The target is small ribosomal subunit protein uS9 from Mycolicibacterium smegmatis.

Target sequence: TDVTETEVVTESAEPREPVIIDRPIQTVGRRKEAVVRVRLVPGTGQFNLDGRTLENYFPNKVHQQLIKAPLVTVDRVDQFDIYAHLDGGGPSGQAGALRLAIARALILVQPEDRPALKKAGFLTRDPRAIERKKYGLKKARKAPQYSKR

Starting minibinder sequence: SEEELLRLIKNLLEVADDIRKAESVDEVERAVKEGEARLGLKAEIEKVEEEDGVLHVVFTLSRGLRVEIFIDEDNIVMILQADPELIPPIPNQ

The two are predicted to dock like this:
Amino acid sequence: TDVTETEVVTESAEPREPVIIDRPIQTVGRRKEAVVRVRLVPGTGQFNLDGRTLENYFPNKVHQQLIKAPLVTVDRVDQFDIYAHLDGGGPSGQAGALRLAIARALILVQPEDRPALKKAGFLTRDPRAIERKKYGLKKARKAPQYSKR
Amino acid sequence: SEEELLRLIKNLLEVADDIRKAESVDEVERAVKEGEARLGLKAEIEKVEEEDGVLHVVFTLSRGLRVEIFIDEDNIVMILQADPELIPPIPNQ
Repeated sequence: TDVTETEVVTESAEPREPVIIDRPIQTVGRRKEAVVRVRLVPGTGQFNLDGRTLENYFPNKVHQQLIKAPLVTVDRVDQFDIYAHLDGGGPSGQAGALRLAIARALILVQPEDRPALKKAGFLTRDPRAIERKKYGLKKARKAPQYSKR
Repeated sequence: SEEELLRLIKNLLEVADDIRKAESVDEVERAVKEGEARLGLKAEIEKVEEEDGVLHVVFTLSRGLRVEIFIDEDNIVMILQADPELIPPIPNQ
């Protein structure tokens, strides 16, 4: 009797090692008048926002949750420290810009997190806000025809 | 230096605003090329693509600076990768 060990190995998703970047990456997010400059580094989940903690800078818990959402979605709240400088706009704009910058930085560091972040809507504008905004969507849409020269 | 980085970011955001107005690859390339004077650096476009209403442009600048820009109607995100001379270690340690 021939024993054949053909396993359908469900690859437990080989954990992609976090990309080890030997120099800091600067991510900049802008939403309306708010501009944030963000650096994501391996760490323990600490926030340093212009020298202040997350809760000190954003006392409104809705903003705190908004900012953490990308990290929560990919289950990496305690893997990175977030250093940011924030300027302009109000707290809501700054929180939104910070969230977007964090989401994009996470994808750079760990590309396999992109599907979860995209599905959660952290990479695009709020669909409801889009419906209320007056703009020529036709002008903003470009057919996928781009190529490198 | 921190002042050099801030000026670079400001100038790149202005280039990104010009890119946002583009309606074709040629116009994106023109916006980047016209941005060279503002930046004081030569630019070479690596990628222009659009997904889910987000324009994604990647180019390299002289001095080893690589820039990725993601643009939609409301938001701009830029990712800068460069030598430590331009992007210093974490400034708030």

All structures and outcomes described here are computed predictions, and none has been tested by experiment.

The first trial changes E to L at position 49, in the binder's first strand, and predicted affinity holds steady. E49 has no persistent target contact, while L49, in a shifted pose, hydrogen-bonds to target Y135. That bond uses the binder's backbone, so it needs no particular side chain. The starting design remains the parent, the best design so far.

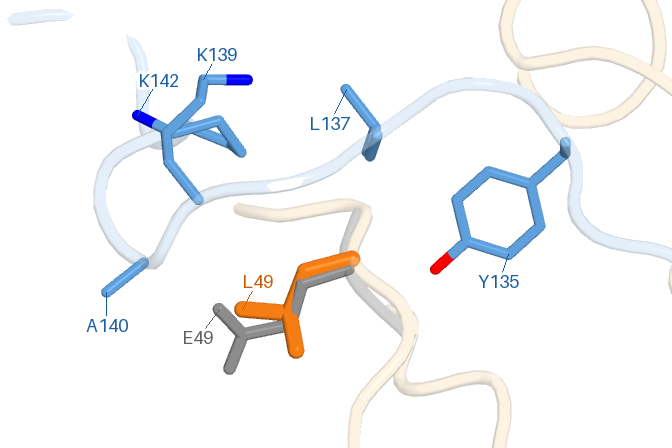
E to L at position 49 near target Y135 and L137, with the old binder laid onto the new pose, the old side chain gray, the new one orange and target residues blue. These views use one predicted model apiece and draw its polar contacts as dashes; the discussion ignores those that don't recur across predictions.

For L to K at position 80, the result is a large loss of predicted binding relative to the parent. L80, in the binder's fourth strand, pairs its backbone with target Q26 and rests against that residue. The lysine variant has no reliable pose and is discarded. A positive charge may be unwelcome on this arginine-rich face of the target.

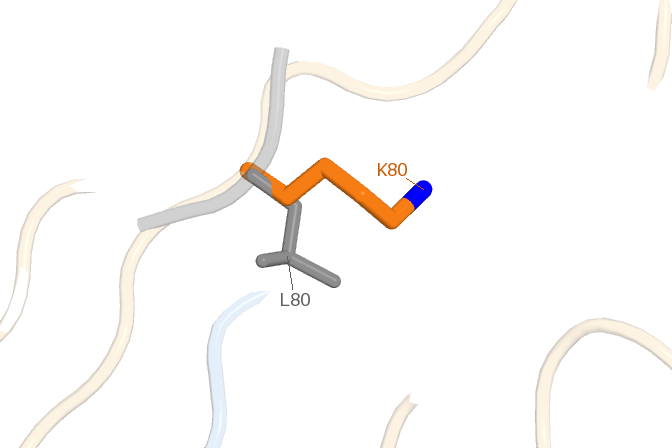
L to K at position 80, with the old binder laid onto the new pose and no target residue near enough to draw.

The verdict on D to Y at position 52 with N to M at position 75 is reduced predicted binding. Binder loop residue 52 trades its salt bridge with target K118 for packing against target K118 and R132. In the fourth strand, M75 touches more of the target but loses the hydrogen bond to target R31, and the pose shifts. Packing may be a poor substitute for these polar contacts, though neither change can be blamed alone. Both are dropped.

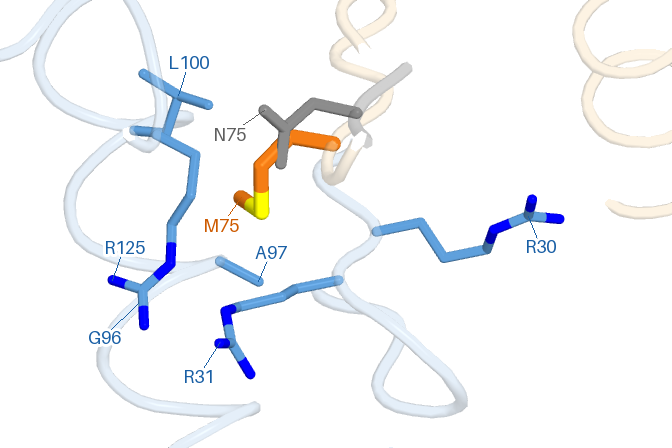
N to M at position 75, with target R30, R31, A97, L100 and R125.

Following L to F at position 5 and N to D at position 75, the modelled complex is slightly more stable. In the first helix, L5 only grazes target Q26 and R39, whereas F5 lies against target Q26 and R37. D75 turns the hydrogen bond with target R31 into a salt bridge. The pose shifts, and either change could contribute. This variant becomes the parent.

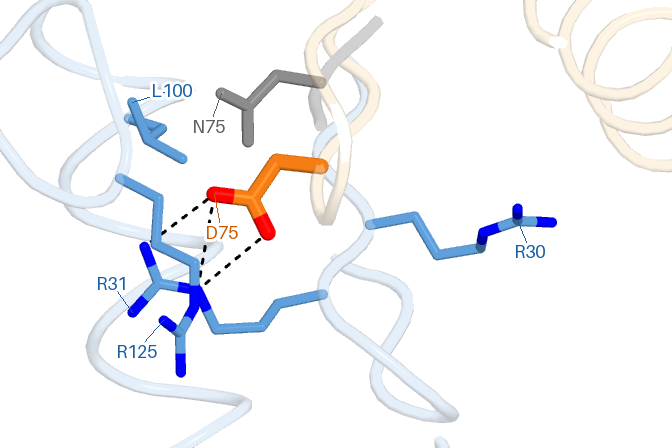
N to D at position 75, with target R30, R31, L100 and R125.

With E to D at position 34, predicted binding holds steady. Neither acid makes a lasting target contact from this site in the second helix, which probably explains why length matters little. The parent stays.

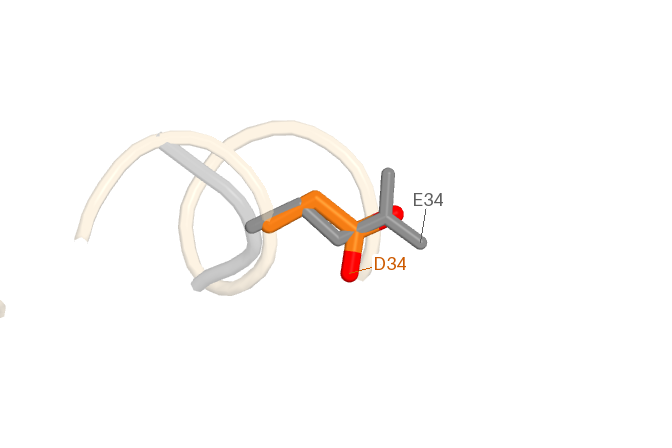
E to D at position 34, with no target residue near enough to draw.

E to K at position 50 with L to V at position 80 seems neutral for predicted binding. In the first strand, E50 leans on target L137, while K50 hydrogen-bonds to the backbone of target Y135 and, through its own backbone, to target S147. V80 stays hydrophobic and preserves the pairing with target Q26. Neither change is kept.

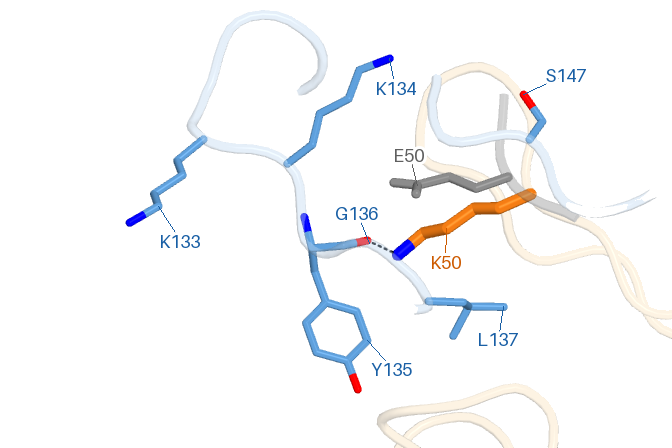
E to K at position 50, with target Y135, L137 and S147.

With D to E at position 17 and D to Q at position 72 introduced, computed affinity is about the same. The longer acid in the first helix keeps the salt bridge to target R30. In the third strand, Q72 retains the hydrogen bond to the backbone of target R125 and adds packing against target T124, R125 and R132. Both original interactions thus survive, and the parent stands.

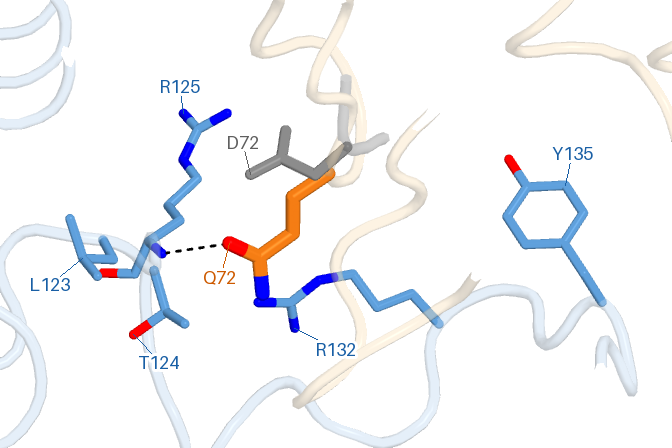
D to Q at position 72, with target T124, R125 and R132.

For E to K at position 29 with L to F at position 80, the result is a slight gain in predicted binding. K29, in the second helix, gives up a salt bridge to target R141. F80 keeps the backbone pairing with target Q26, and its larger ring reaches target V28. That hydrophobic contact is a plausible benefit, but this trial does not separate the changes. Both pass into the new parent.

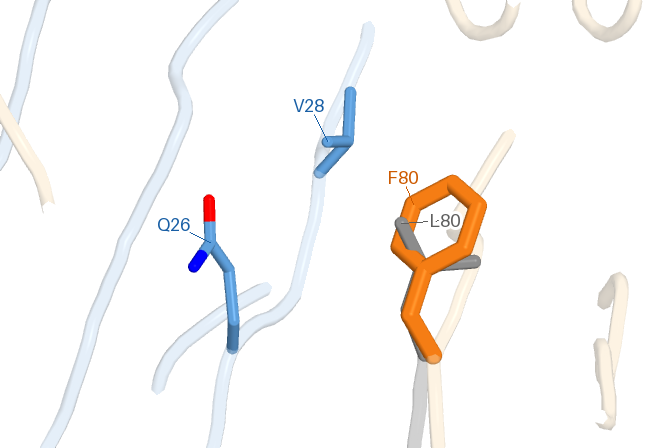
L to F at position 80, with target Q26 and V28.

The verdict on D to N at position 75 is essentially unchanged predicted binding. The salt bridge with target R31 reverts to a hydrogen bond, and contact with target L100 persists. A small polar side chain appears sufficient here even without a charge. The parent keeps D75.

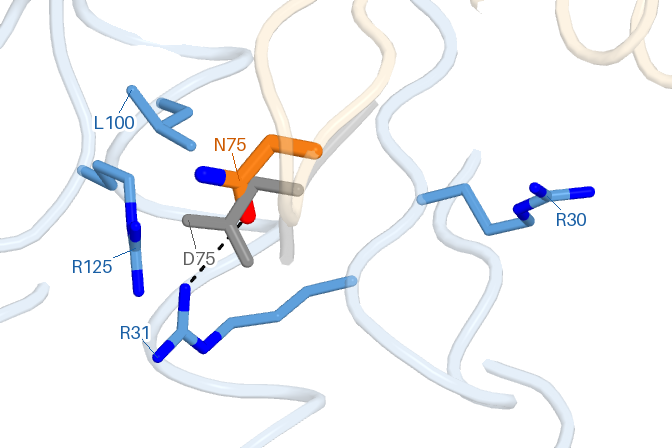
D to N at position 75, with target R30, R31, L100 and R125.

Following F to L at position 80 and P to E at position 84, the modelled complex is about equally stable. L80 still pairs with target Q26 but loses target V28. In the loop after the fourth strand, P84 only brushes target R23, while E84 lies against target P24 in a shifted pose. Small effects may cancel, and the parent is retained.

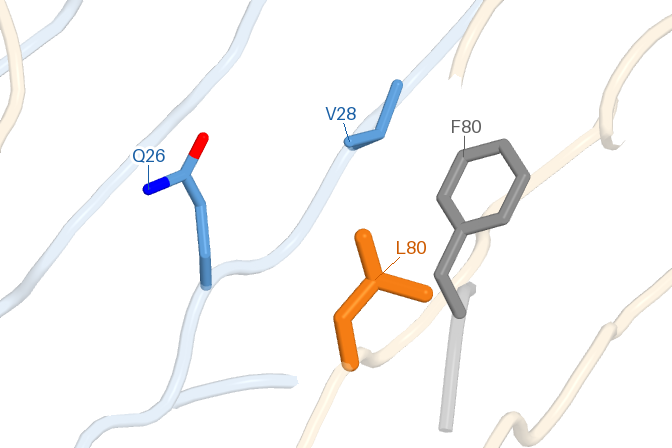
F to L at position 80, with target Q26 and V28.

With D to E at position 52, predicted binding holds steady. Either acid forms the salt bridge to target K118. The longer one leaves target I130 and adds packing against target K118 and E131, though like-charge repulsion from E131 may offset this. The change is not kept.

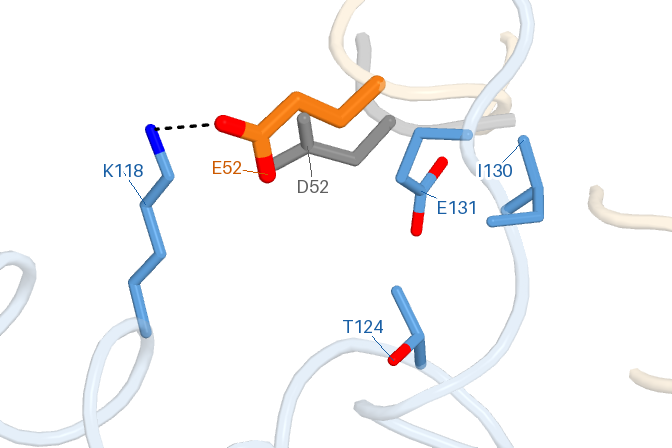
D to E at position 52, with target K118, I130 and E131.

I to W at position 9 seems to hurt predicted binding severely. I9, in the first helix, fits against target V28 and R37. Tryptophan touches both and also target V35, but the pose shifts and binder F5 loses target R37. The ring is probably too bulky for the space, despite its extra contact. The parent keeps I9.

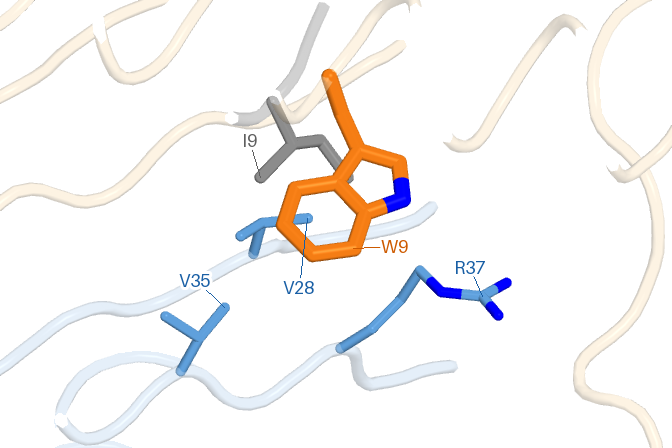
I to W at position 9, with target V28, V35 and R37.

With F to L at position 80 introduced alone, computed affinity is about the same. Contact with target V28 disappears while the backbone pairing with target Q26 remains. The ring therefore seems to add little by itself, and the earlier gain cannot be assigned to it alone. The parent keeps F80.

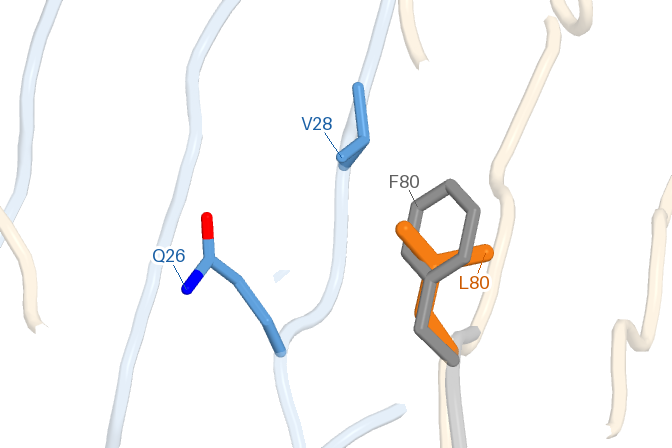
F to L at position 80, beside target Q26 and V28.

For D to F at position 72 with D to E at position 74, the result is parity with the parent in predicted binding. D72 scarcely meets target T124 and R125 in this parent, whereas F72 packs against both. In the adjoining binder loop, E74 loses the salt bridge to target R125 and only skims target R30 and K32. Gain and loss may balance, and neither change is kept.

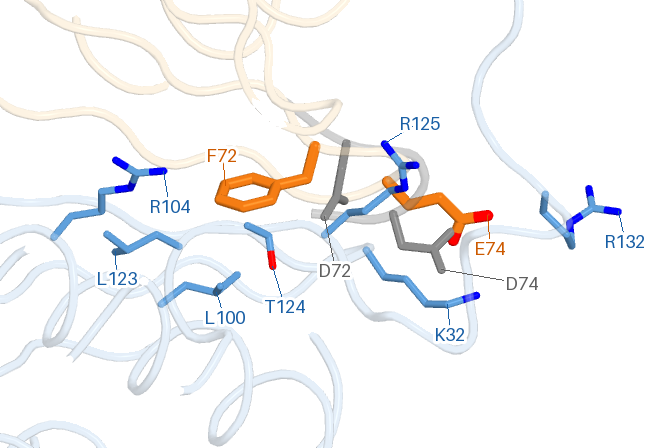
D to F at position 72 and D to E at position 74, with target K32, T124 and R125.

The verdict on E to T at position 46 with V to W at position 77 is greatly reduced predicted binding. Position 46, in the first strand, has no lasting target contact either way. V77, in the fourth strand, rests on target R104, while W77 instead meets target V28, G29, V36, A97, L100 and A101. The pose shifts, and binder I9 and L13 lose contacts. Crowding by tryptophan is the likelier cause, although it is not tested alone. Both changes are dropped.

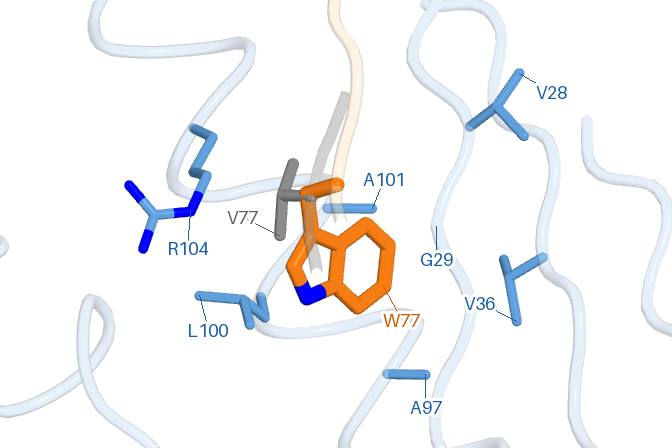
V to W at position 77, with target V28, V36, L100 and R104.

Following P to E at position 84 alone, the modelled complex is slightly more stable. A glancing contact with target R23 gives way to a salt bridge with target R39, although binder Q93 loses its hydrogen bond to that arginine. An acid plausibly suits this basic patch, and the variant becomes the parent.

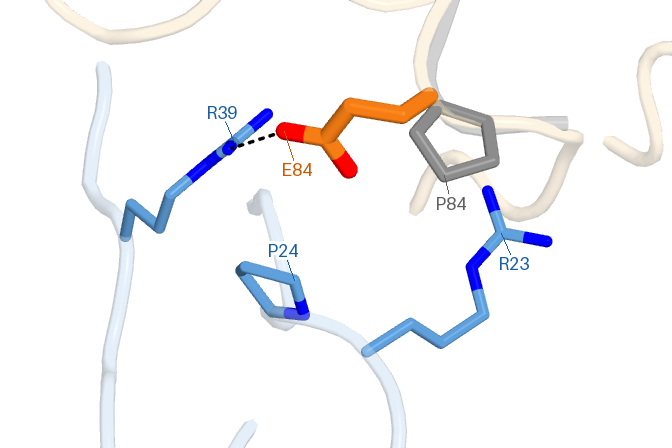
P to E at position 84, with target R23, P24 and R39.

With I to N at position 79 and F to L at position 80, predicted binding holds steady. I79 lies against target R104, whereas N79 hydrogen-bonds to target T27 and touches target L108. L80 again loses target V28 but keeps its backbone pairing. The new hydrogen bond may compensate for lost packing. The parent stays.

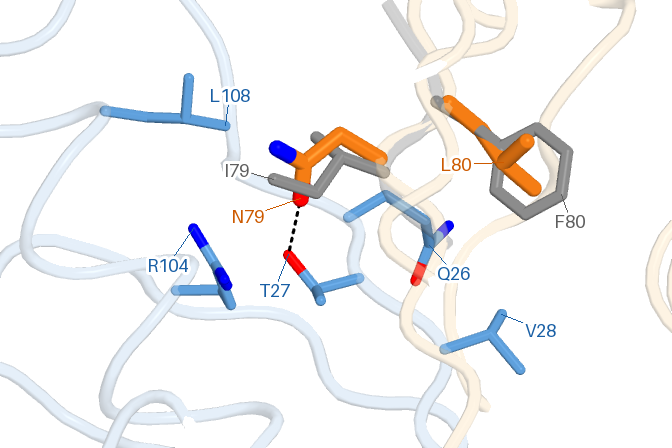
I to N at position 79 and F to L at position 80, with target Q26, T27, V28, R104 and L108.

A to G at position 82 seems to help predicted binding. Just past the fourth strand, A82 grazes target R23 and G82 grazes target P24, so the contacts do not explain the gain. Glycine may let the loop adopt a more comfortable backbone shape. The change is kept.

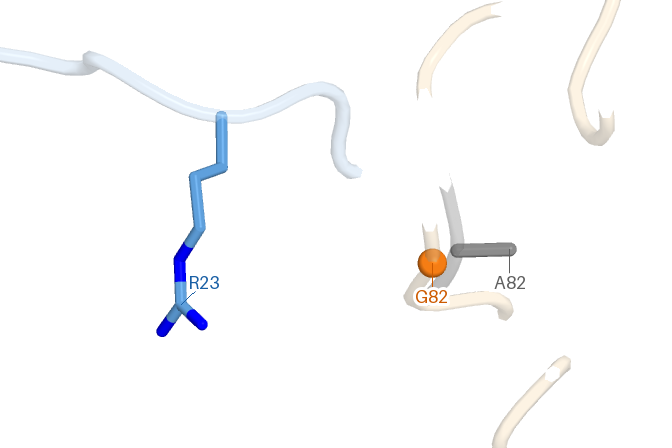
A to G at position 82, with target R23.

This last variant is the best overall and is predicted to bind far better than the starting design. It carries L to F at position 5, E to K at 29, N to D at 75, L to F at 80, A to G at 82 and P to E at 84.

Final sequence: SEEEFLRLIKNLLEVADDIRKAESVDEVKRAVKEGEARLGLKAEIEKVEEEDGVLHVVFTLSRGLRVEIFIDEDDIVMIFQGDEELIPPIPNQ

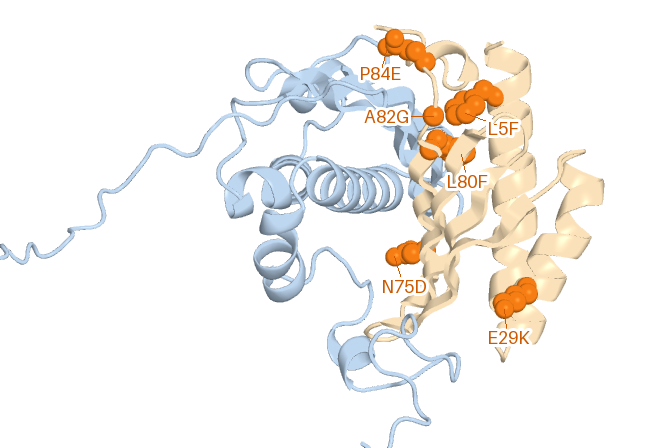
The final complex, with the target pale blue, the binder pale orange and side chains that differ from the start as orange spheres.

The predictions favor a binder whose fourth strand pairs with the target's, joining the backbones of binder I76, M78 and F80 to target R30, V28 and Q26. Position 80 suits a hydrophobic residue, with F, L and V all tolerated. Compact hydrophobic side chains suit position 77, against target L100 and R104, and position 9, against target V28 and R37. Binder F5, L6, L13 and I90 extend the packing.

Around this core, the predictions favor acids facing basic residues: binder E2 with target R37, D17 with target R30, E51 with target R114 and K118, D52 with target K118, and D75 with target R31 and R125. Asparagine also serves at position 75. The loop after the fourth strand does best with glycine at 82 and, by a slight margin, glutamate at 84, although in the final model E84 rests on target P24 without its salt bridge. The changes to avoid are lysine at 80, tryptophan at 9 and probably at 77, and large, less polar replacements at 52 and 75 together.